Engineer: The target is an immunoglobulin domain-containing protein from Porphyromonadaceae: MKKKILLIMMLFITLSGNYKEEVKAASSLVFMETLSSTATSGPPEFSIPPKDITVKEGAVTTITTQITGTYPIKVAVYHDGEFINKAPWVTITTNQNIVAIVIKDTKVEHAGVYEIKALNDYGLTSATCKLTVTEN

The starting binder is a nanobody: QVQLVESGGGLVQPGGSLRLSCAASGSISSFHAVGWYRQAPGEQRESVASMYKAGVTDYADSVKGRFTISRDNAKNTVALQMNSLKPEDTAVYYCHALTVVDDEFPNYWGQGTQVTVSS

The predicted pose of the binder on its target:
Amino acid sequence: MKKKILLIMMLFITLSGNYKEEVKAASSLVFMETLSSTATSGPPEFSIPPKDITVKEGAVTTITTQITGTYPIKVAVYHDGEFINKAPWVTITTNQNIVAIVIKDTKVEHAGVYEIKALNDYGLTSATCKLTVTEN
Amino acid sequence: QVQLVESGGGLVQPGGSLRLSCAASGSISSFHAVGWYRQAPGEQRESVASMYKAGVTDYADSVKGRFTISRDNAKNTVALQMNSLKPEDTAVYYCHALTVVDDEFPNYWGQGTQVTVSS
Repeated sequence: MKKKILLIMMLFITLSGNYKEEVKAASSLVFMETLSSTATSGPPEFSIPPKDITVKEGAVTTITTQITGTYPIKVAVYHDGEFINKAPWVTITTNQNIVAIVIKDTKVEHAGVYEIKALNDYGLTSATCKLTVTEN
Repeated sequence: QVQLVESGGGLVQPGGSLRLSCAASGSISSFHAVGWYRQAPGEQRESVASMYKAGVTDYADSVKGRFTISRDNAKNTVALQMNSLKPEDTAVYYCHALTVVDDEFPNYWGQGTQVTVSS
């Protein structure tokens, strides 16, 4: 509610400056309101959980998820119970509340269960997904 | 290295109360979480109560309103006040701490203390 009112007021300000393209900002207002209301408070939650994926051997695997909660949020990733944040075969990146797990050269042994744990001062949560690797 | 030592378990009648205490070798206020788990014979270990760094508490549904977790930073202890005890609360109770080391979240456990609720 408040953030919709704020963005509408911003649209009125920009309309005095002839910003007709600001009609597109109405859809961004809803998007920003959702992110603001979920991204800044409380324990970590998976707003977009990781999903099961099937890739061919040798392909790039990308597992993505979105986590909300009070920053900072620390992320630990496990493959079949083994901590992999610093493993040489995977790259884990965080941009804002999006976490990406990237395997550039996927091998059969990379198949299995991936668990993403998220921790902040308010709580701990986790989610899992399964990677299936088809052999060539 | 974190060491956790529980005390306060014992035998109590249904409806009675017990207070568990856990002493830690590190500063409890610096842990990301402290709490209590329990394990009944033949069952898996389950979370009972947790307190996170910001002071937020989380309880298992089966103990809400009966159990209260607290910490005493001066004594470096965490406690579990257990009221209105039921036979189904019978278990070994474990003190638990969660820390952060090199982006991993290691768990530490005490040795456990037996709580028996029986007529």

Numbering each chain sequentially, how does the binder sit?

Analyst: Its CDR3 lies against the target's strands, with Phe105 packing on Lys74, Val75, Ala76, Lys117, Leu119 and Leu124, and Glu104 hydrogen-bonding to Tyr78. CDR2 meets the target's Asp121–Tyr122 loop, and CDR1 touches Leu119. All structures and binding outcomes here are computed, not measured.

Engineer: What would you expect from tyrosine in place of His32 and arginine in place of Lys53?

Analyst: Stronger binding, probably. In CDR1, histidine touches only the target's Leu119, while the larger tyrosine also reaches Lys74 and Asn120. In CDR2, Arg53 keeps the backbone hydrogen bond to the target's Asp121 and adds a salt bridge. Either could help. This becomes the parent sequence.

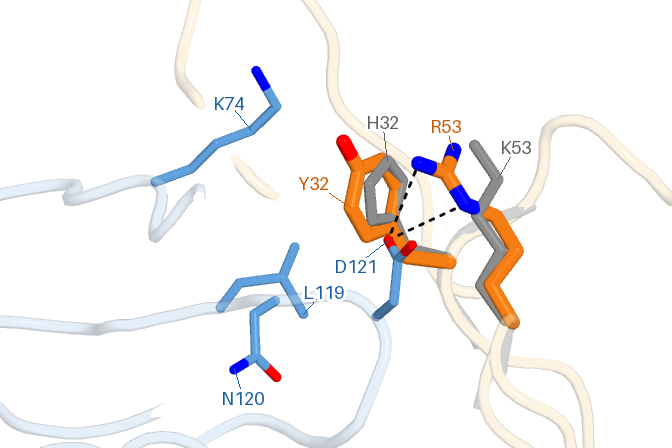
Tyr32 and Arg53 by target Lys74, Leu119, Asn120 and Asp121, with old side chains gray, new ones orange and target residues blue. Each close-up shows one of several predicted models, with close polar atoms joined by dashes; the text follows the consensus of the predictions, so the two can differ.

Engineer: How would isoleucine in place of Leu98 and tyrosine in place of Phe105 change engagement?

Analyst: They greatly weaken predicted engagement, leaving no reliable pose. In the parent, both CDR3 residues rest on the target's Leu119 and Leu124. An added hydroxyl or different branching may fit that greasy patch poorly.

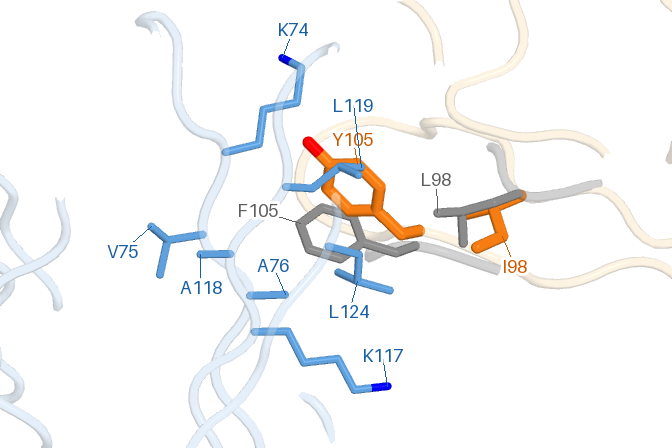
Ile98 and Tyr105, overlaid on the parent's pose, near target Lys117, Leu119 and Leu124.

Engineer: Does a candidate gain or lose affinity with lysine in place of Arg53, isoleucine in place of both Val56 and Leu98, and aspartate in place of Glu104?

Analyst: It loses predicted affinity. The salt bridge to the target's Asp121 disappears, and Ile98 leaves Leu119 and only grazes Leu124. Those are the likelier costs, since Ile56 still meets the target's Tyr122 and Asp104 still bonds to Tyr78.

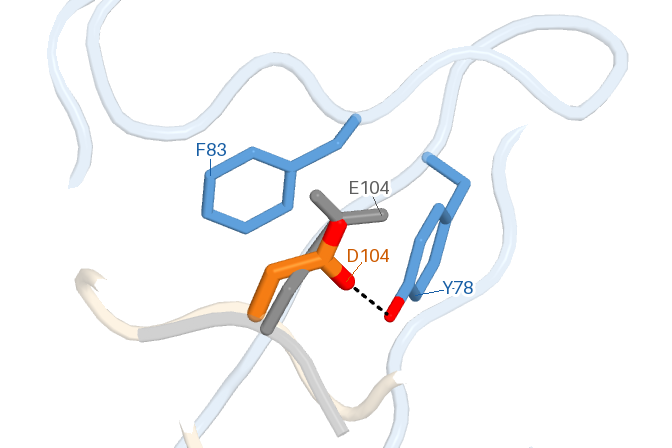
Asp104 beside target Tyr78 and Phe83.

Engineer: Where does a candidate with serine in place of Asp102 and threonine in place of Asp103 stand?

Analyst: Behind the parent in predicted binding. Both CDR3 aspartates only skim the target, as does Thr103. Ser102 gains a hydrogen bond to the target's Lys86, but the binder's Glu104 loses its bond to Tyr78. Removing two negative charges near a lysine may also cost something.

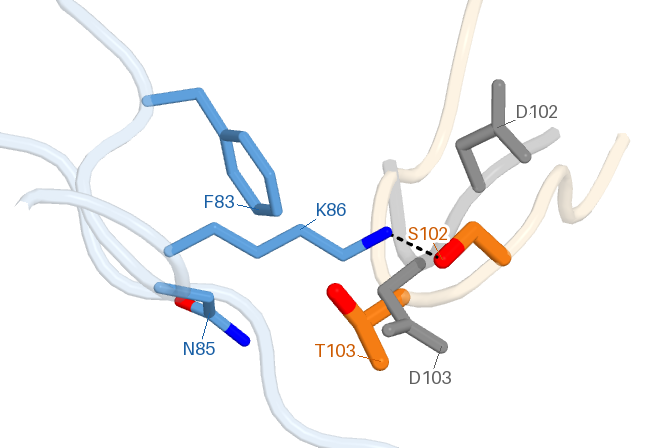
Ser102 and Thr103 near target Phe83, Asn85 and Lys86.

Engineer: What would you expect from methionine in place of Tyr52 and glutamate in place of Asp103?

Analyst: Expect stronger binding. Flexible Met52 keeps the target's Tyr122 and Gly123, trading Leu124 for Asp121. Glu103, one carbon longer than aspartate, now hydrogen-bonds to the target's Asn85 and packs against Lys86, so reach plausibly matters. Both carry forward.

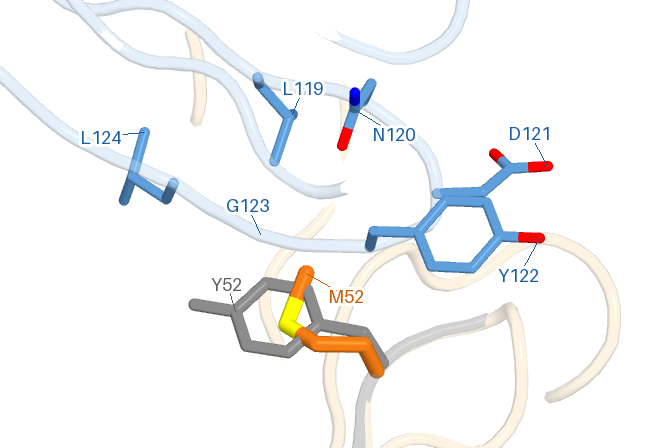
Met52 beside the target stretch from Leu119 to Leu124.

Engineer: How would arginine in place of Val34 and asparagine in place of Asp58 change engagement?

Analyst: Predicted engagement is about unchanged. Neither position holds a lasting contact before or after, though the binder's Met52 slips off the target's Asp121. The parent sequence stays.

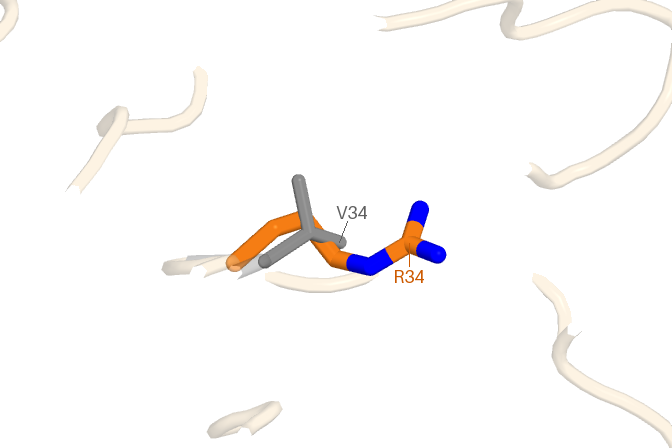
Arg34, with no target residue close enough to draw.

Engineer: Is affinity gained or lost with threonine in place of Met52 and glutamine in place of Phe105?

Analyst: Predicted affinity falls sharply, and no dependable pose emerges. Threonine is shorter than the methionine lining the target's loop, and glutamine puts a polar amide where a ring covered the strands. Both could remove useful packing.

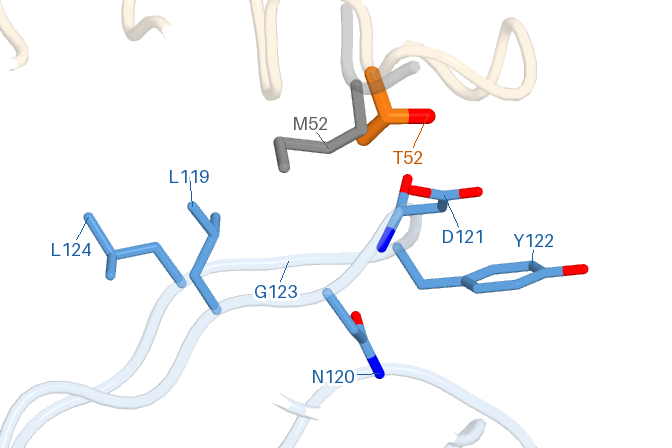
Thr52, overlaid on the parent's pose, by target Leu119 to Leu124.

Engineer: Where does isoleucine in place of Asp102, with tyrosine in place of Phe105, leave us?

Analyst: Far behind the parent in the prediction, with placement uncertain. Asp102 only brushes the target's Phe83 and Lys86, so I suspect the heavily engaged position 105, although this pair cannot isolate it.

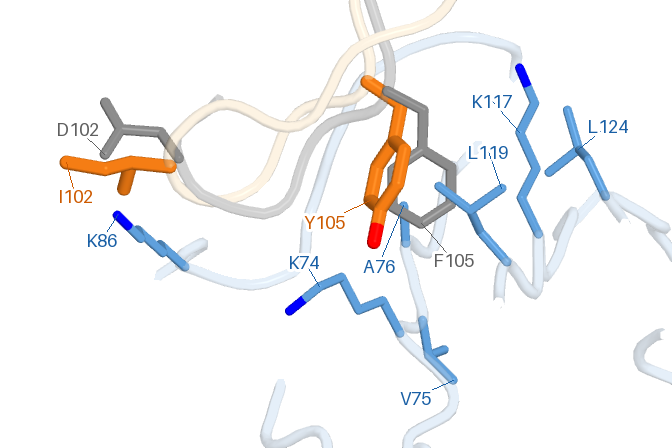
Ile102 and Tyr105, overlaid on the parent's pose, near target Lys74, Lys86, Lys117 and Leu119.

Engineer: What would you expect from alanine in place of Leu98, leucine in place of both Asp102 and Glu103, and glutamine in place of Phe105?

Analyst: Much weaker binding, likely, with no trustworthy pose. Two hydrophobic side chains covering the target's Leu119 shrink or turn polar, and Leu103 cannot make glutamate's hydrogen bond to Asn85.

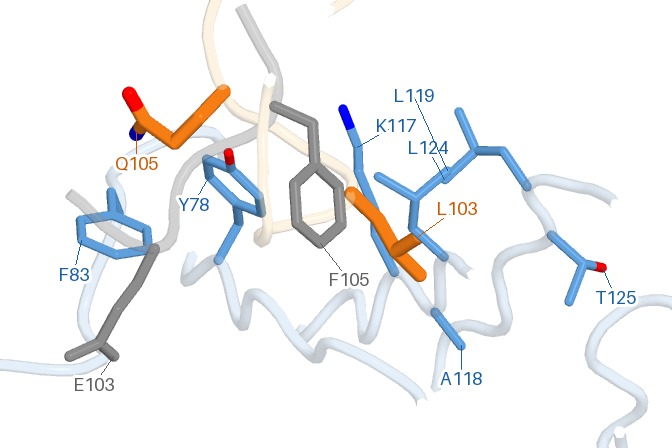
Leu103 and Gln105, overlaid on the parent's pose, near target Tyr78, Phe83, Lys117 and Leu119.

Engineer: How would engagement change with lysine in place of Ala33, arginine in place of Val34, aspartate in place of Glu104 and isoleucine in place of Pro106?

Analyst: It strengthens in the prediction, and all four enter the parent sequence. Positions 33, 34 and 106 make no persistent contact, and Asp104 meets the target's Tyr78 and Phe83 as glutamate did. The binder's Phe105 gains a backbone hydrogen bond to Tyr78. Perhaps losing proline lets CDR3 settle differently, but the contacts don't identify the cause.

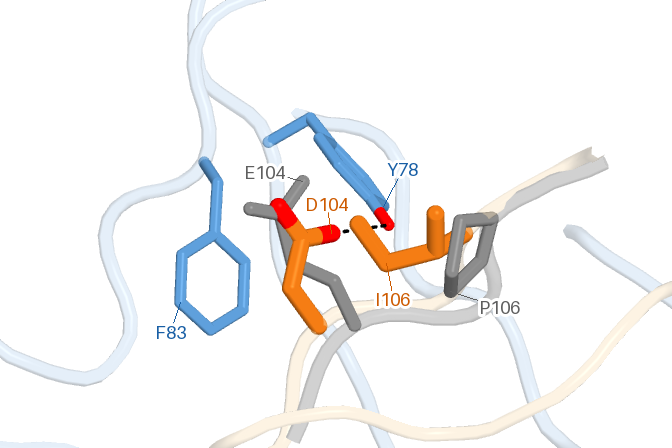
Asp104 and Ile106 with target Tyr78 and Phe83.

Engineer: Does a candidate with threonine in place of Asp104 and tyrosine in place of Phe105 gain or lose affinity?

Analyst: It loses modelled affinity. Tyr105 hydrogen-bonds to the target's backbone at Lys74, Lys117 and Leu119, but packs on fewer residues. Both positions lose their bonds to the target's Tyr78, and the new polar contacts apparently don't compensate.

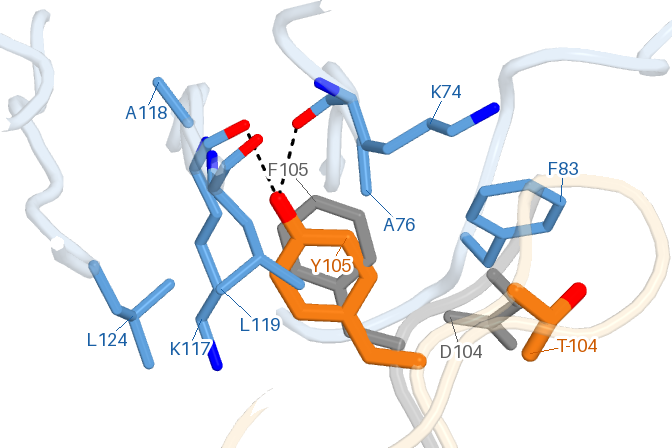
Thr104 and Tyr105 near target Lys74, Phe83, Lys117 and Leu119.

Engineer: Where does a candidate with threonine in place of Tyr32 and glutamate in place of Phe105 stand?

Analyst: Far behind the parent in predicted binding. Glu105 forms a salt bridge with the target's Lys117 but gives up the ring's other contacts, and Thr32 retains only Leu119. The binder's Arg53 also loses its backbone bond to Asp121. One charge pair seems a poor trade for broad packing.

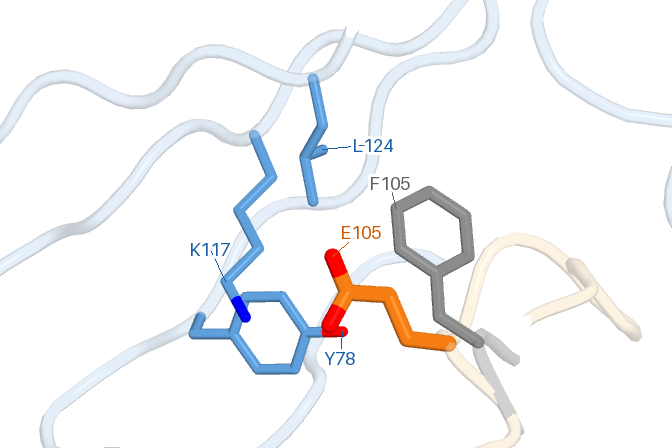
Glu105 by target Tyr78, Lys117 and Leu124, with the old binder overlaid on the new pose.

Engineer: What would you expect from asparagine in place of Leu98 and tyrosine in place of Phe105?

Analyst: Expect much weaker binding. Polar Asn98 hardly reaches the target's Leu119. Tyr105 keeps the backbone bond to Tyr78 but loses Lys74, Val75, Ala76 and Ala118, suggesting thinner hydrophobic cover from both sides.

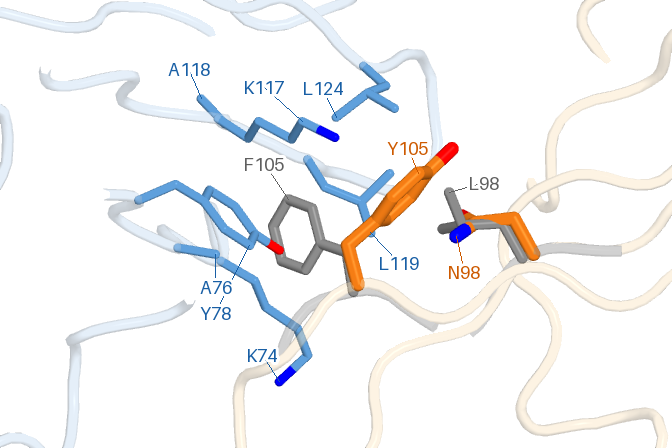
Asn98 and Tyr105 near target Tyr78, Lys117, Leu119 and Leu124.

Engineer: How would asparagine in place of Glu103 and isoleucine in place of Phe105 change engagement?

Analyst: They weaken predicted engagement. Shorter Asn103 loses the bond to the target's Asn85 and the packing on Lys86. Ile105 retains Ala76, Lys117, Leu119 and the Tyr78 bond but covers less than the ring, so hydrophobicity alone may be insufficient.

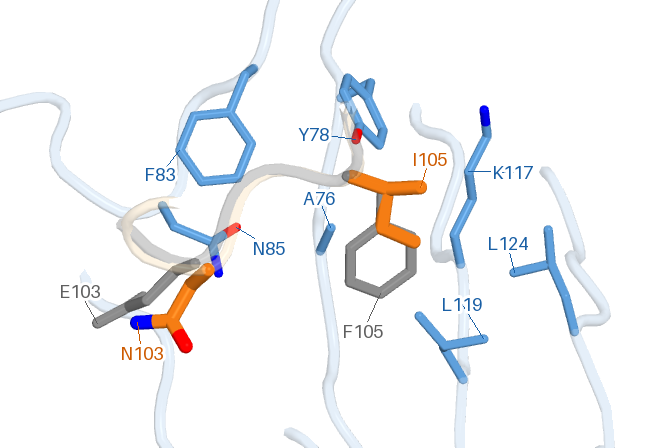
Asn103 and Ile105 near target Ala76, Tyr78, Asn85 and Leu119.

Engineer: Is affinity gained or lost with asparagine in place of Met52 and leucine in place of Asp104?

Analyst: Predicted affinity drops steeply. Asn52 bonds to the backbone of the target's Tyr122 but leaves Gly123. Leu104 still packs on Phe83, yet its side chain cannot hydrogen-bond to Tyr78, and the binder's Phe105 loses its Tyr78 bond too, plausibly a major cost.

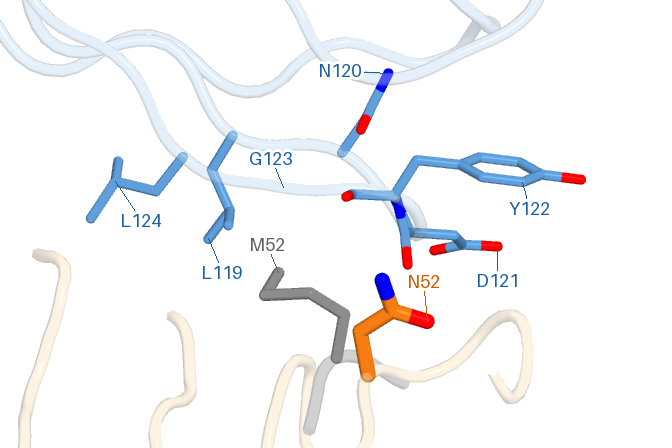
Asn52 beside target Leu119 to Leu124.

Engineer: Which design comes out best, and what does this target want?

Analyst: The standing parent sequence, with a confidently modelled interface and predicted binding far ahead of the start: QVQLVESGGGLVQPGGSLRLSCAASGSISSFYKRGWYRQAPGEQRESVASMMRAGVTDYADSVKGRFTISRDNAKNTVALQMNSLKPEDTAVYYCHALTVVDEDFINYWGQGTQVTVSS

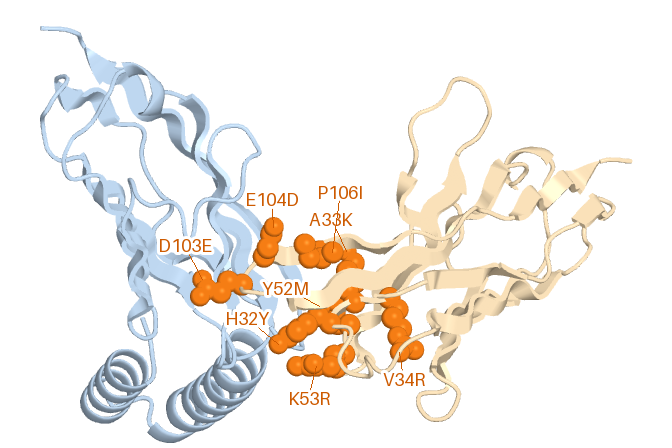
The final complex, target pale blue and binder pale orange, with side chains changed from the start as orange spheres.

Analyst: The predictions favor phenylalanine at binder position 105 and leucine at 98, covering the target's strands around Leu119. Beside them, they favor a carboxylate at 104 for Tyr78 and glutamate's reach at 103 for Asn85 and Lys86. Around the target's Asp121 loop, they favor methionine at 52 and arginine at 53, with tyrosine at 32 spanning Lys74, Leu119 and Asn120.

Avoid shrinking the hydrophobic contacts, making them polar, or sacrificing the Tyr78 bonds. Every candidate replacing Phe105 fares worse, even with tyrosine. Substitutions always come in groups here, so each preference remains an inference.